The target is a bacterial DUF3494 domain-containing protein.

Target sequence: MSARADDPSAVSVQDAAGGCAFVNAPIVTTFFIDGCTSVFGICTAGTIDSGMLEGSTQFTLLTLGPGDLPDQLVYSGQLVITASGGALTINDSGALNPDATYFEIDSIASGTGDFVNAAGTLFSSGTSTTTGFEGTIAGRICLLPTDQTN

Starting minibinder: MKKPKVYLDKDGNIVFVAEDLDEETEKVLEIAKEFIKTLPLPPLDSAVYIERLPDGKFRAYVLAAIDENGEIVGAIYLLDGLEVN

Predicted starting complex, target first:
Amino acid sequence: MSARADDPSAVSVQDAAGGCAFVNAPIVTTFFIDGCTSVFGICTAGTIDSGMLEGSTQFTLLTLGPGDLPDQLVYSGQLVITASGGALTINDSGALNPDATYFEIDSIASGTGDFVNAAGTLFSSGTSTTTGFEGTIAGRICLLPTDQTN
Amino acid sequence: MKKPKVYLDKDGNIVFVAEDLDEETEKVLEIAKEFIKTLPLPPLDSAVYIERLPDGKFRAYVLAAIDENGEIVGAIYLLDGLEVN
């Protein structure tokens, strides 16, 4: 079965048939404090609005430091995406620029349900807002060849 | 916000671009793609974020997913002050 990223009801990891599916979707997040385990007190929760990963997000900031440009910050954290077929745990790293733009690399670390063998990299960019972030998340998610180990 | 554009490079890797391409930014993207070829480890996937600077020059961030001993890590490279015609 072949599916496009703009048809979320027709796209799943299983419908990619042991191959790859593309994601290109809006992501919108809001800062939260209650339940945030970041030592920096910086967490977000949000949504991805379409495609295979349509669902919720939760990000926890783990590291923060200066970047290569004046007033640029580089960061890392954990991103969890929870979609109807399962969840992805992602190693999230990126930069926040002084003009409130950001870009990040999201490397799939593990998954559950339909995503148990998922691998790939997502890229996100956008801007900060008064309450969180908004942008786009895009990239490729592949199922690895059949593997019966955990 | 505009949706970023996703391209496959000639080696089949994804090139995510976070800005609409026009004549100038296409030249910046080509510079970034040539830079990617110089990396000691070929990335599994890459992205280019292009920023226009007030003086008419460009800045490109090259985001690369690199396999480092069985772990995929993100590398970010800065190409600053780029001039195109």
């Amino acid at each position: 079965m072949s599916a496009r990223a703009d048809d979320p009801s027709a796209v799943s990891v299983q419908d990619a048939a042991g191959g790859c599916a593309f994601v290109n979707a809006p992501i919108v997040t809001t800062f939260f404090i209650d339940g945030c385990t970041s030592v920096f007190g910086i967490c977000t929760a949000g949504t991805i609005d379409s495609g295979m990963l349509e669902g919720s997000t939760q990000f926890t900031l783990l590291t923060l430091g200066p970047g290569d440009l004046p007033d640029q910050l580089v960061y890392s954290g954990q991103l969890v995406i929870t979609a109807s077929g399962g969840a992805l745990t992602i190693n999230d790293s990126g930069a926040l620029n002084p003009d409130a733009t950001y870009f990040e690399i999201d490397s799939i670390a593990s998954g559950t349900g339909d995503f148990v063998n998922a691998a790939g990299t997502l890229f996100s960019s956008g801007t900060s807002t008064t309450t969180g972030f908004e942008g786009t998340i895009a990239g490729r998610i592949c199922l690895l060849p059949t593997d019966q180990t955990n | 916000m505009k949706k970023p554009k996703v391209y496959l490079d000639k080696d089949g890797n994804i090139v995510f671009v976070a800005e609409d391409l026009d004549e100038e930014t296409e030249k910046v993207l080509e510079i970034a793609k040539e830079f990617i070829k110089t990396l000691p480890l070929p990335p599994l996937d890459s992205a280019v974020y292009i920023e226009r600077l007030p003086d008419g020059k460009f800045r490109a961030y090259v985001l690369a997913a690199i396999d480092e001993n069985g772990e995929i890590v993100g590398a970010i490279y800065l190409l600053d002050g780029l001039e195109v015609n």

Every structure and effect described here comes from computer prediction, and no binding was measured.

Q: The binder's Tyr49, in its third strand, rests against the target's Phe103. What happens with asparagine in place of Tyr49?

A: The mutant scores far below the starting design, and no reliable binding pose emerges. Asparagine is short and polar, so it probably cannot cover the phenylalanine as an aromatic ring does.

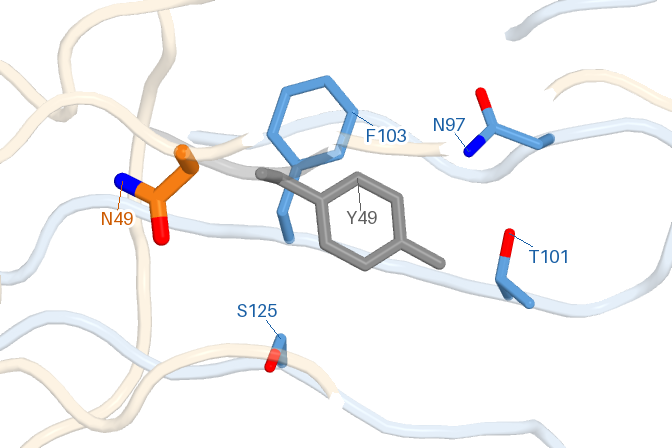
Asparagine in place of Tyr49 near target Thr101 and Phe103, with the old side chain gray, the new one orange and target residues blue. These views use one predicted model apiece and draw its polar contacts as dashes; the discussion ignores those that don't recur across predictions.

Q: Lys3 lies in a binder loop and makes no lasting contact with the target. What does glutamate in place of Lys3 do?

A: Predicted binding is essentially unchanged, and the starting design remains the running best. The pose moves, but Glu3 finds no steady partner either, which may be why reversing the charge matters so little.

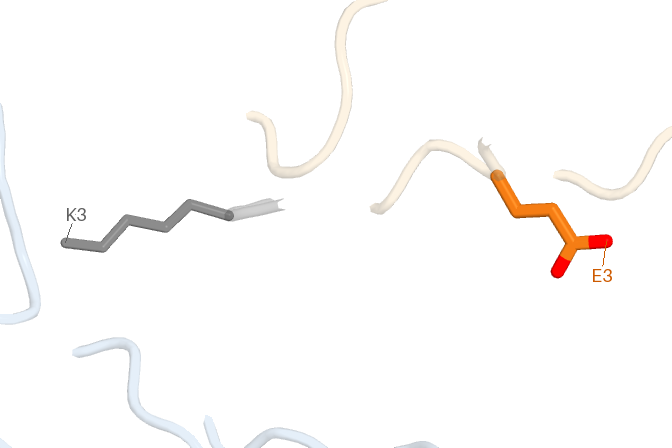
Glutamate in place of Lys3, with no target residue near enough to show.

Q: In the binder's third strand, Asp45 touches the target's Phe123 and forms a salt bridge with its Arg140, while Glu51 sits near the target's similarly charged Asp99. How about asparagine in place of Asp45 and aspartate in place of Glu51?

A: This pair is predicted to be very damaging, leaving the complex without a dependable pose. Asparagine lacks the charge for the salt bridge, and aspartate keeps a negative charge at position 51. Losing the bridge is a plausible cause, though the mutations are not tested separately.

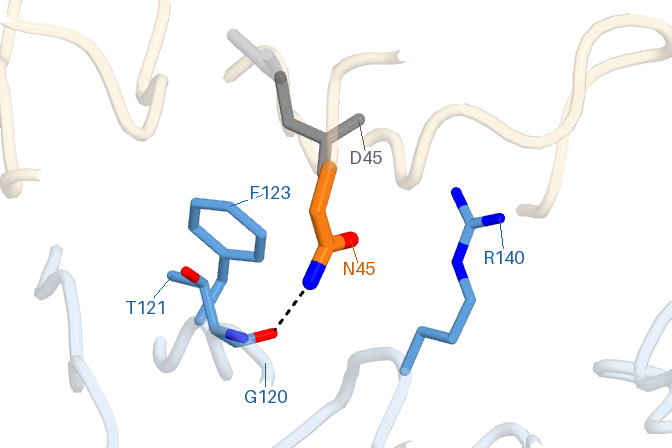
Asparagine in place of Asp45, beside target Thr121, Phe123 and Arg140.

Q: Asp80, in the binder's fifth strand, has no steady partner on the target. What comes of leucine in place of Asp80?

A: The mutant underperforms badly in silico and cannot be placed on the target with confidence. No lost contact accounts for this. The binder may need a polar, charged group here for the sake of its own surface or fold.

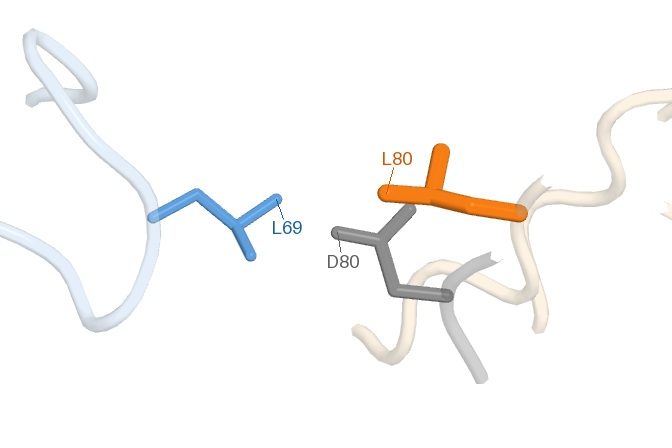
Leucine in place of Asp80, near target Leu69.

Q: The binder's Ser46, in the third strand, only grazes the target's Phe123, and its Lys3 has no regular contact. What about glycine in place of Ser46, together with glutamate in place of Lys3?

A: Predicted binding is sharply reduced, with no convincing pose. Since Glu3 was tolerated alone, suspicion falls on Gly46 or on the combination. Glycine makes a backbone more flexible and could loosen a strand that carries several of the binder's contacts.

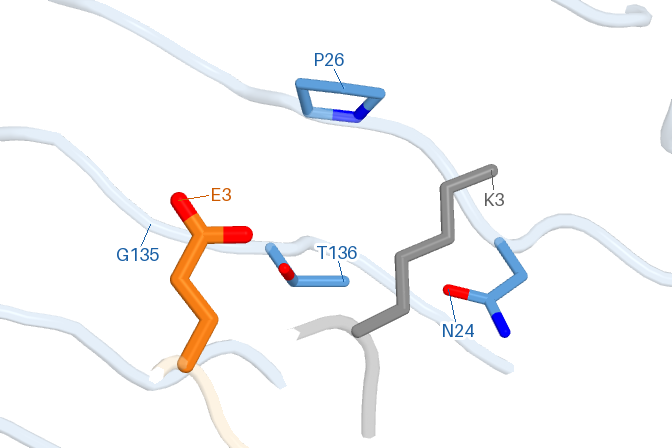
Glutamate in place of Lys3, shown with target Asn24, Pro26, Gly135 and Thr136.

Q: The binder's Ala47 lies against the target's Phe123, and its Glu51 is close to the target's Asp99. How does a mutant fare with phenylalanine in place of Ala47 and serine in place of Glu51?

A: It is a poorer predicted binder than the running best. Phe47 touches both Phe123 and Ser125 on the target, while Ser51 has no steady contact. Extra packing and one less charge clash sound helpful, so the contacts do not explain the result. Perhaps the ring is too bulky for this spot, but either mutation could be responsible.

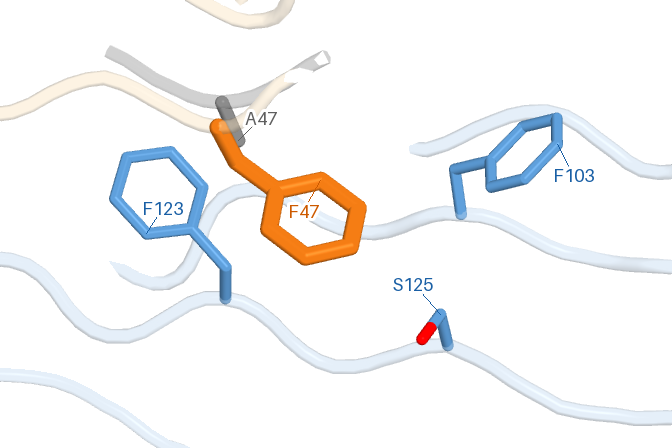
Phenylalanine in place of Ala47, among target Phe103, Phe123 and Ser125.

Q: Ala65, in the binder's fourth strand, sits against the target's Thr121, and Ala75, in the fifth, brushes the target's Ile105. What follows from aspartate in place of Ala65 and glutamate in place of Ala75?

A: The mutant scores well below the running best, and its pose is too uncertain to read. Both mutations bring charge and bulk to places where a methyl group meets uncharged target residues. Shedding water from a carboxylate is costly, which could count against either one.

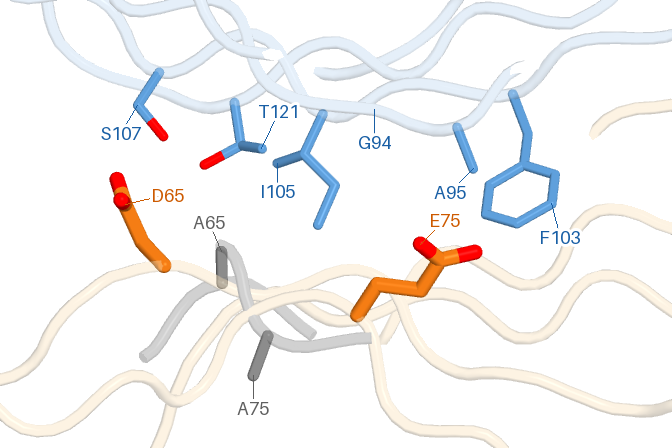
Aspartate in place of Ala65 and glutamate in place of Ala75, with target Phe103, Ile105 and Thr121.

Q: The binder's Ser46 makes light contact with the target's Phe123, as does its fourth-strand Arg59 with the target's Leu69. What is the effect of phenylalanine in place of Ser46 and valine in place of Arg59?

A: The combination is predicted to be highly damaging and yields no trustworthy pose. Two polar side chains become greasy at once, and the slight original contacts say little about why that hurts. With the glycine mutant, it suggests that position 46 may be sensitive to change, though Val59 could be the cause here.

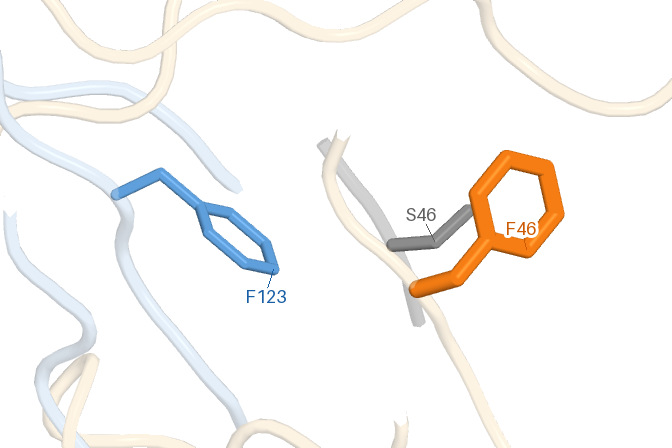
Phenylalanine in place of Ser46, next to target Phe123.

Q: Back at the binder's Asp80, which lacks a steady target contact, what does glycine in place of Asp80 do?

A: Predicted binding is reduced, although less than with leucine. Gly80 makes no lasting contact either. Both replacements remove a negative charge, so the acidic group may be useful in some indirect way.

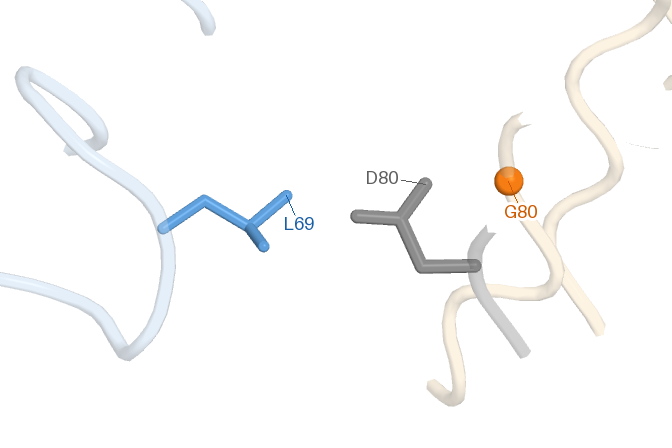
Glycine in place of Asp80, near target Leu69.

Q: The binder's Ala47 meets the target's Phe123, and its fifth-strand Ile72 just reaches the target's Ser107. What about serine in place of Ala47 and threonine in place of Ile72?

A: This is a much poorer predicted binder, with no settled pose. Each mutation puts a hydroxyl on a formerly nonpolar side chain. A small, nonpolar residue may suit Phe123 best, which would also fit the Phe47 mutant, but neither position is isolated.

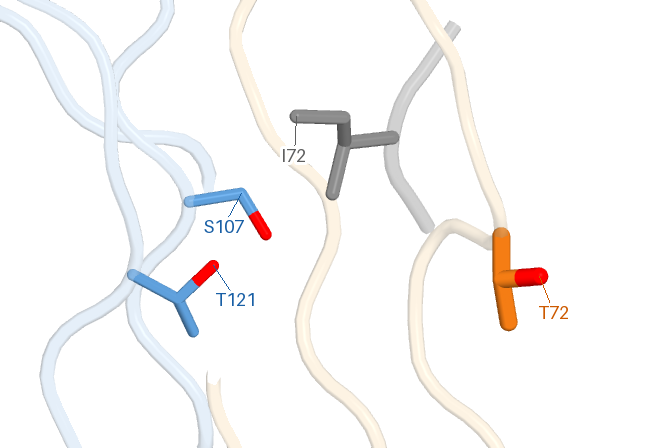
Threonine in place of Ile72, with target Ser107 and Thr121.

Q: Ala18, in a binder loop, has no steady target contact, while Tyr61, in the fourth strand, lies against the target's Leu69 and Phe103. How do threonine in place of Ala18 and phenylalanine in place of Tyr61 fare?

A: The mutant outperforms the starting design in silico and becomes the running best. Thr18 has no regular partner, and Phe61 keeps both of the tyrosine's. As the pose shifts, the binder's Asp45 gains packing and a hydrogen bond with the target's Thr121, and its Ile72 settles against the target's Ser107. A ring without a hydroxyl may suit the hydrophobic patch better, though Thr18 could contribute too.

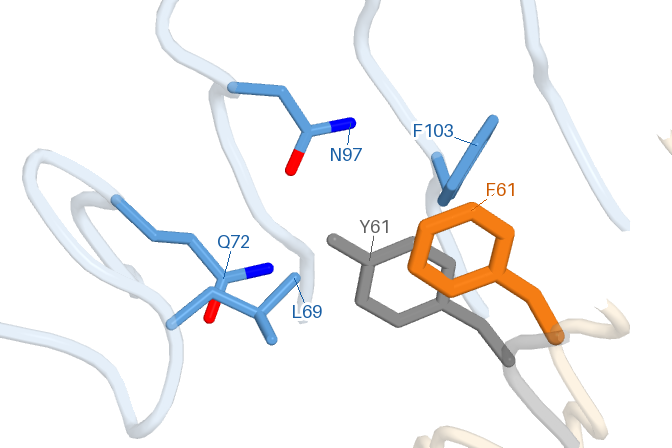
Phenylalanine in place of Tyr61, among target Leu69, Gln72, Asn97 and Phe103.

Q: Neither the binder's loop residue Leu21 nor its Asp80 holds a steady contact with the target. What happens on adding phenylalanine in place of Leu21 and glutamate in place of Asp80?

A: Predicted binding is improved, and both mutations join the running best. Neither new side chain engages the target steadily, but the pose moves. The binder's Lys3 now touches the target's Gly135, and its Pro4 meets the target's Ser125 and forms a backbone hydrogen bond with Thr136. Meanwhile, the binder's Lys5 loses a hydrogen bond to Ser125, and its Tyr7 leaves the target's Phe22 and Phe123.

The benefit seems indirect and cannot be assigned to one mutation. Unlike leucine and glycine, glutamate preserves the negative charge at position 80.

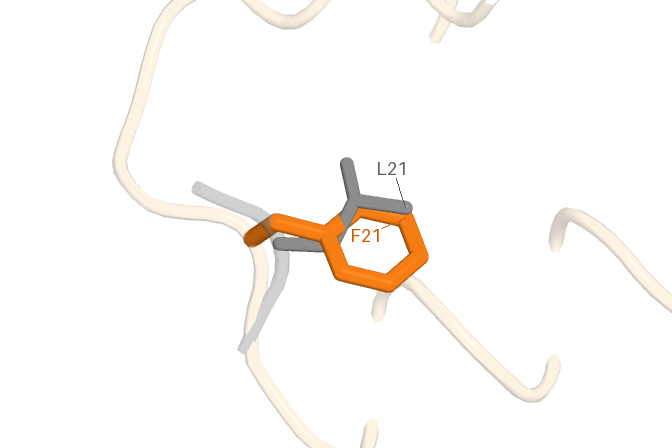
Phenylalanine in place of Leu21, with no target residue within drawing range.

Q: Asp67, in the binder's fourth strand, makes no consistent target contact. What does glutamate in place of Asp67 bring?

A: The mutation is predicted to be advantageous and is carried forward. Glu67 has no steady contact itself. Elsewhere, the binder's Met1 reaches the target's Thr127, while its Pro4 rests on the target's Thr101 and its Tyr49 hydrogen-bonds to that same threonine. Three binder-to-target pairings disappear: Lys3 with Gly135, the Pro4 backbone with Thr136, and Val6 with Asn24. The new hold on Thr101 may help, but how a slightly longer acid produces it is unclear.

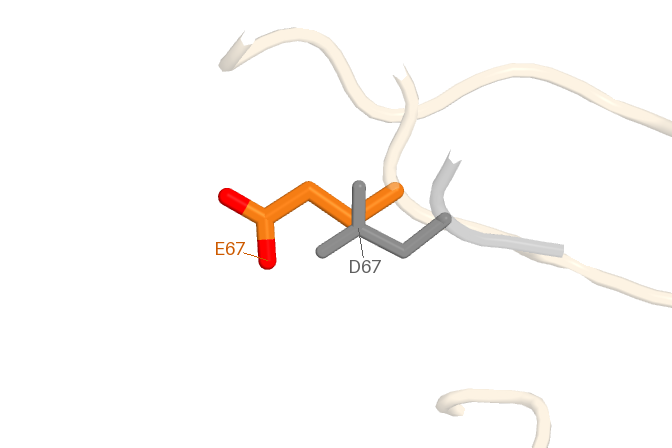
Glutamate in place of Asp67, with no target residue close enough to appear.

Q: In the running best, the binder's Asp45 lies against the target's Thr121 and Phe123. What is the result of phenylalanine in place of Asp45?

A: The mutant scores far below the running best. Phe45 keeps Thr121 but loses Phe123, the pose shifts, and the binder's Pro4 and Tyr49 both lose their contacts with the target's Thr101. Together with the earlier asparagine mutant, this suggests that a small acidic residue suits this spot near the target's Arg140.

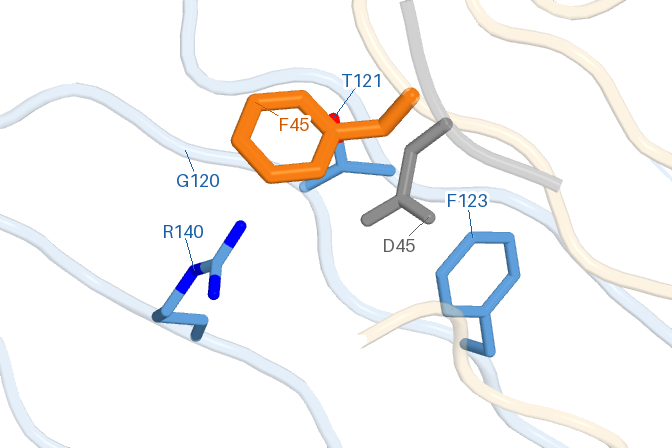
Phenylalanine in place of Asp45, beside target Thr121, Phe123 and Arg140.

Q: In the binder's third strand, Leu44 has no steady target contact and Ser46 skims the target's Phe123. How about alanine in place of Leu44 and tyrosine in place of Ser46?

A: The pair underperforms in silico and is dropped. Ala44 finds no partner, and Tyr46 still only skims Phe123. The binder's Pro4 regains its backbone hydrogen bond to the target's Thr136, and its Val6 touches the target's Asn24 and Ala138. However, Pro4 and Tyr49 let go of the target's Thr101, and the binder's Arg59 leaves the target's Leu69. Either mutation might disturb how the strand sits, costing the Thr101 contacts.

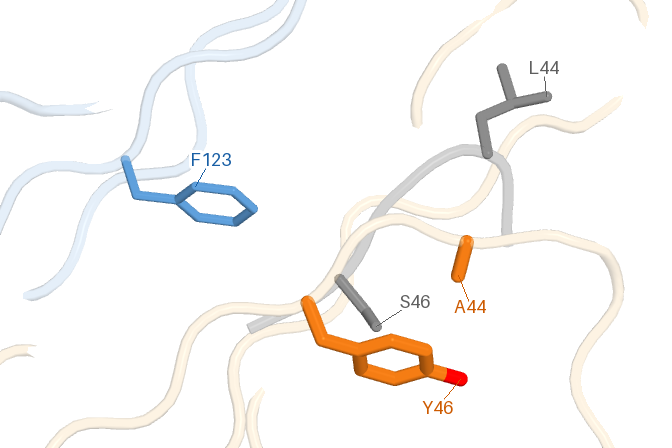
Alanine in place of Leu44 and tyrosine in place of Ser46, with target Phe123.

Q: The binder's loop residue Pro4 nestles against the target's Thr101, Ser125 and Gly126, while its Ile72 lightly touches the target's Asn91 and Ser107. What do arginine in place of Pro4 and valine in place of Ile72 do?

A: Predicted binding is greatly reduced, so the running best stands. In a shifted pose, Arg4 has no steady contact and Val72 makes a backbone hydrogen bond to Asn91. The binder's Lys5 hydrogen-bonds to Ser125 again, and its Tyr7 meets the target's Phe22 and Ala138. Its Met1, Val6 and Leu8 lose the target's Thr127, Thr136 and Phe22, respectively. The rigid proline may hold this end of the chain in position, although Val72 could share the blame.

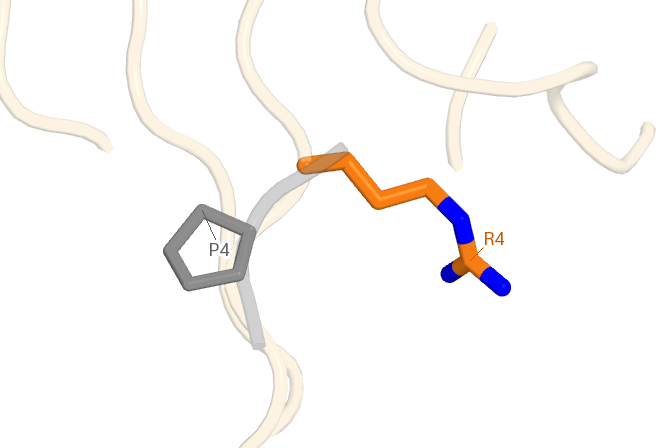
Arginine in place of Pro4, with no target residue near enough to draw.

The best design overall carries Thr18, Phe21, Phe61, Glu67 and Glu80. It is a far better predicted binder than the starting design, and its interface is modelled with confidence.

Final sequence: MKKPKVYLDKDGNIVFVTEDFDEETEKVLEIAKEFIKTLPLPPLDSAVYIERLPDGKFRAFVLAAIEENGEIVGAIYLLEGLEVN

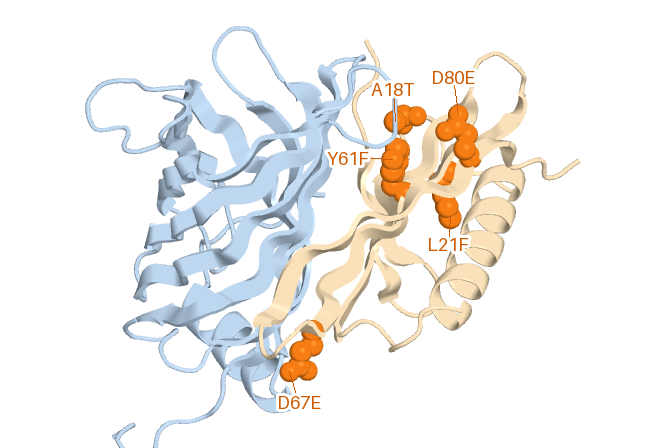
The final complex, with the target pale blue, the binder pale orange and side chains that differ from the start as orange spheres.

The predictions favor a binder that covers the target's Leu69, Phe103, Ile105 and Phe123 with hydrophobic side chains. On the binder, that means aromatic rings at Tyr49 and Phe61, with the tyrosine also hydrogen-bonding to the target's Thr101, supported by aliphatic Leu63, Ile76 and Leu78. Small residues appear to suit the surface around the target's Thr121 and Phe123, where the binder places Ala47, Ala65 and acidic Asp45.

Near the start of the binder, Pro4 fits against the target's Thr101, Ser125 and Gly126, Leu8 and Ile14 cover its Phe22, and Phe16 lies along its Phe123 to Ser125. The backbone of the binder's Gly12 hydrogen-bonds to the target's Arg140. Away from direct contact, the predictions favor glutamate at binder position 67 and an acid at 80.

They disfavor asparagine at binder position 49, a large ring at 45, and leucine or glycine at 80. On the weaker evidence of paired mutations, they also argue against replacing Pro4, Ser46, Ala47 or Ile72, or putting charges at both 65 and 75.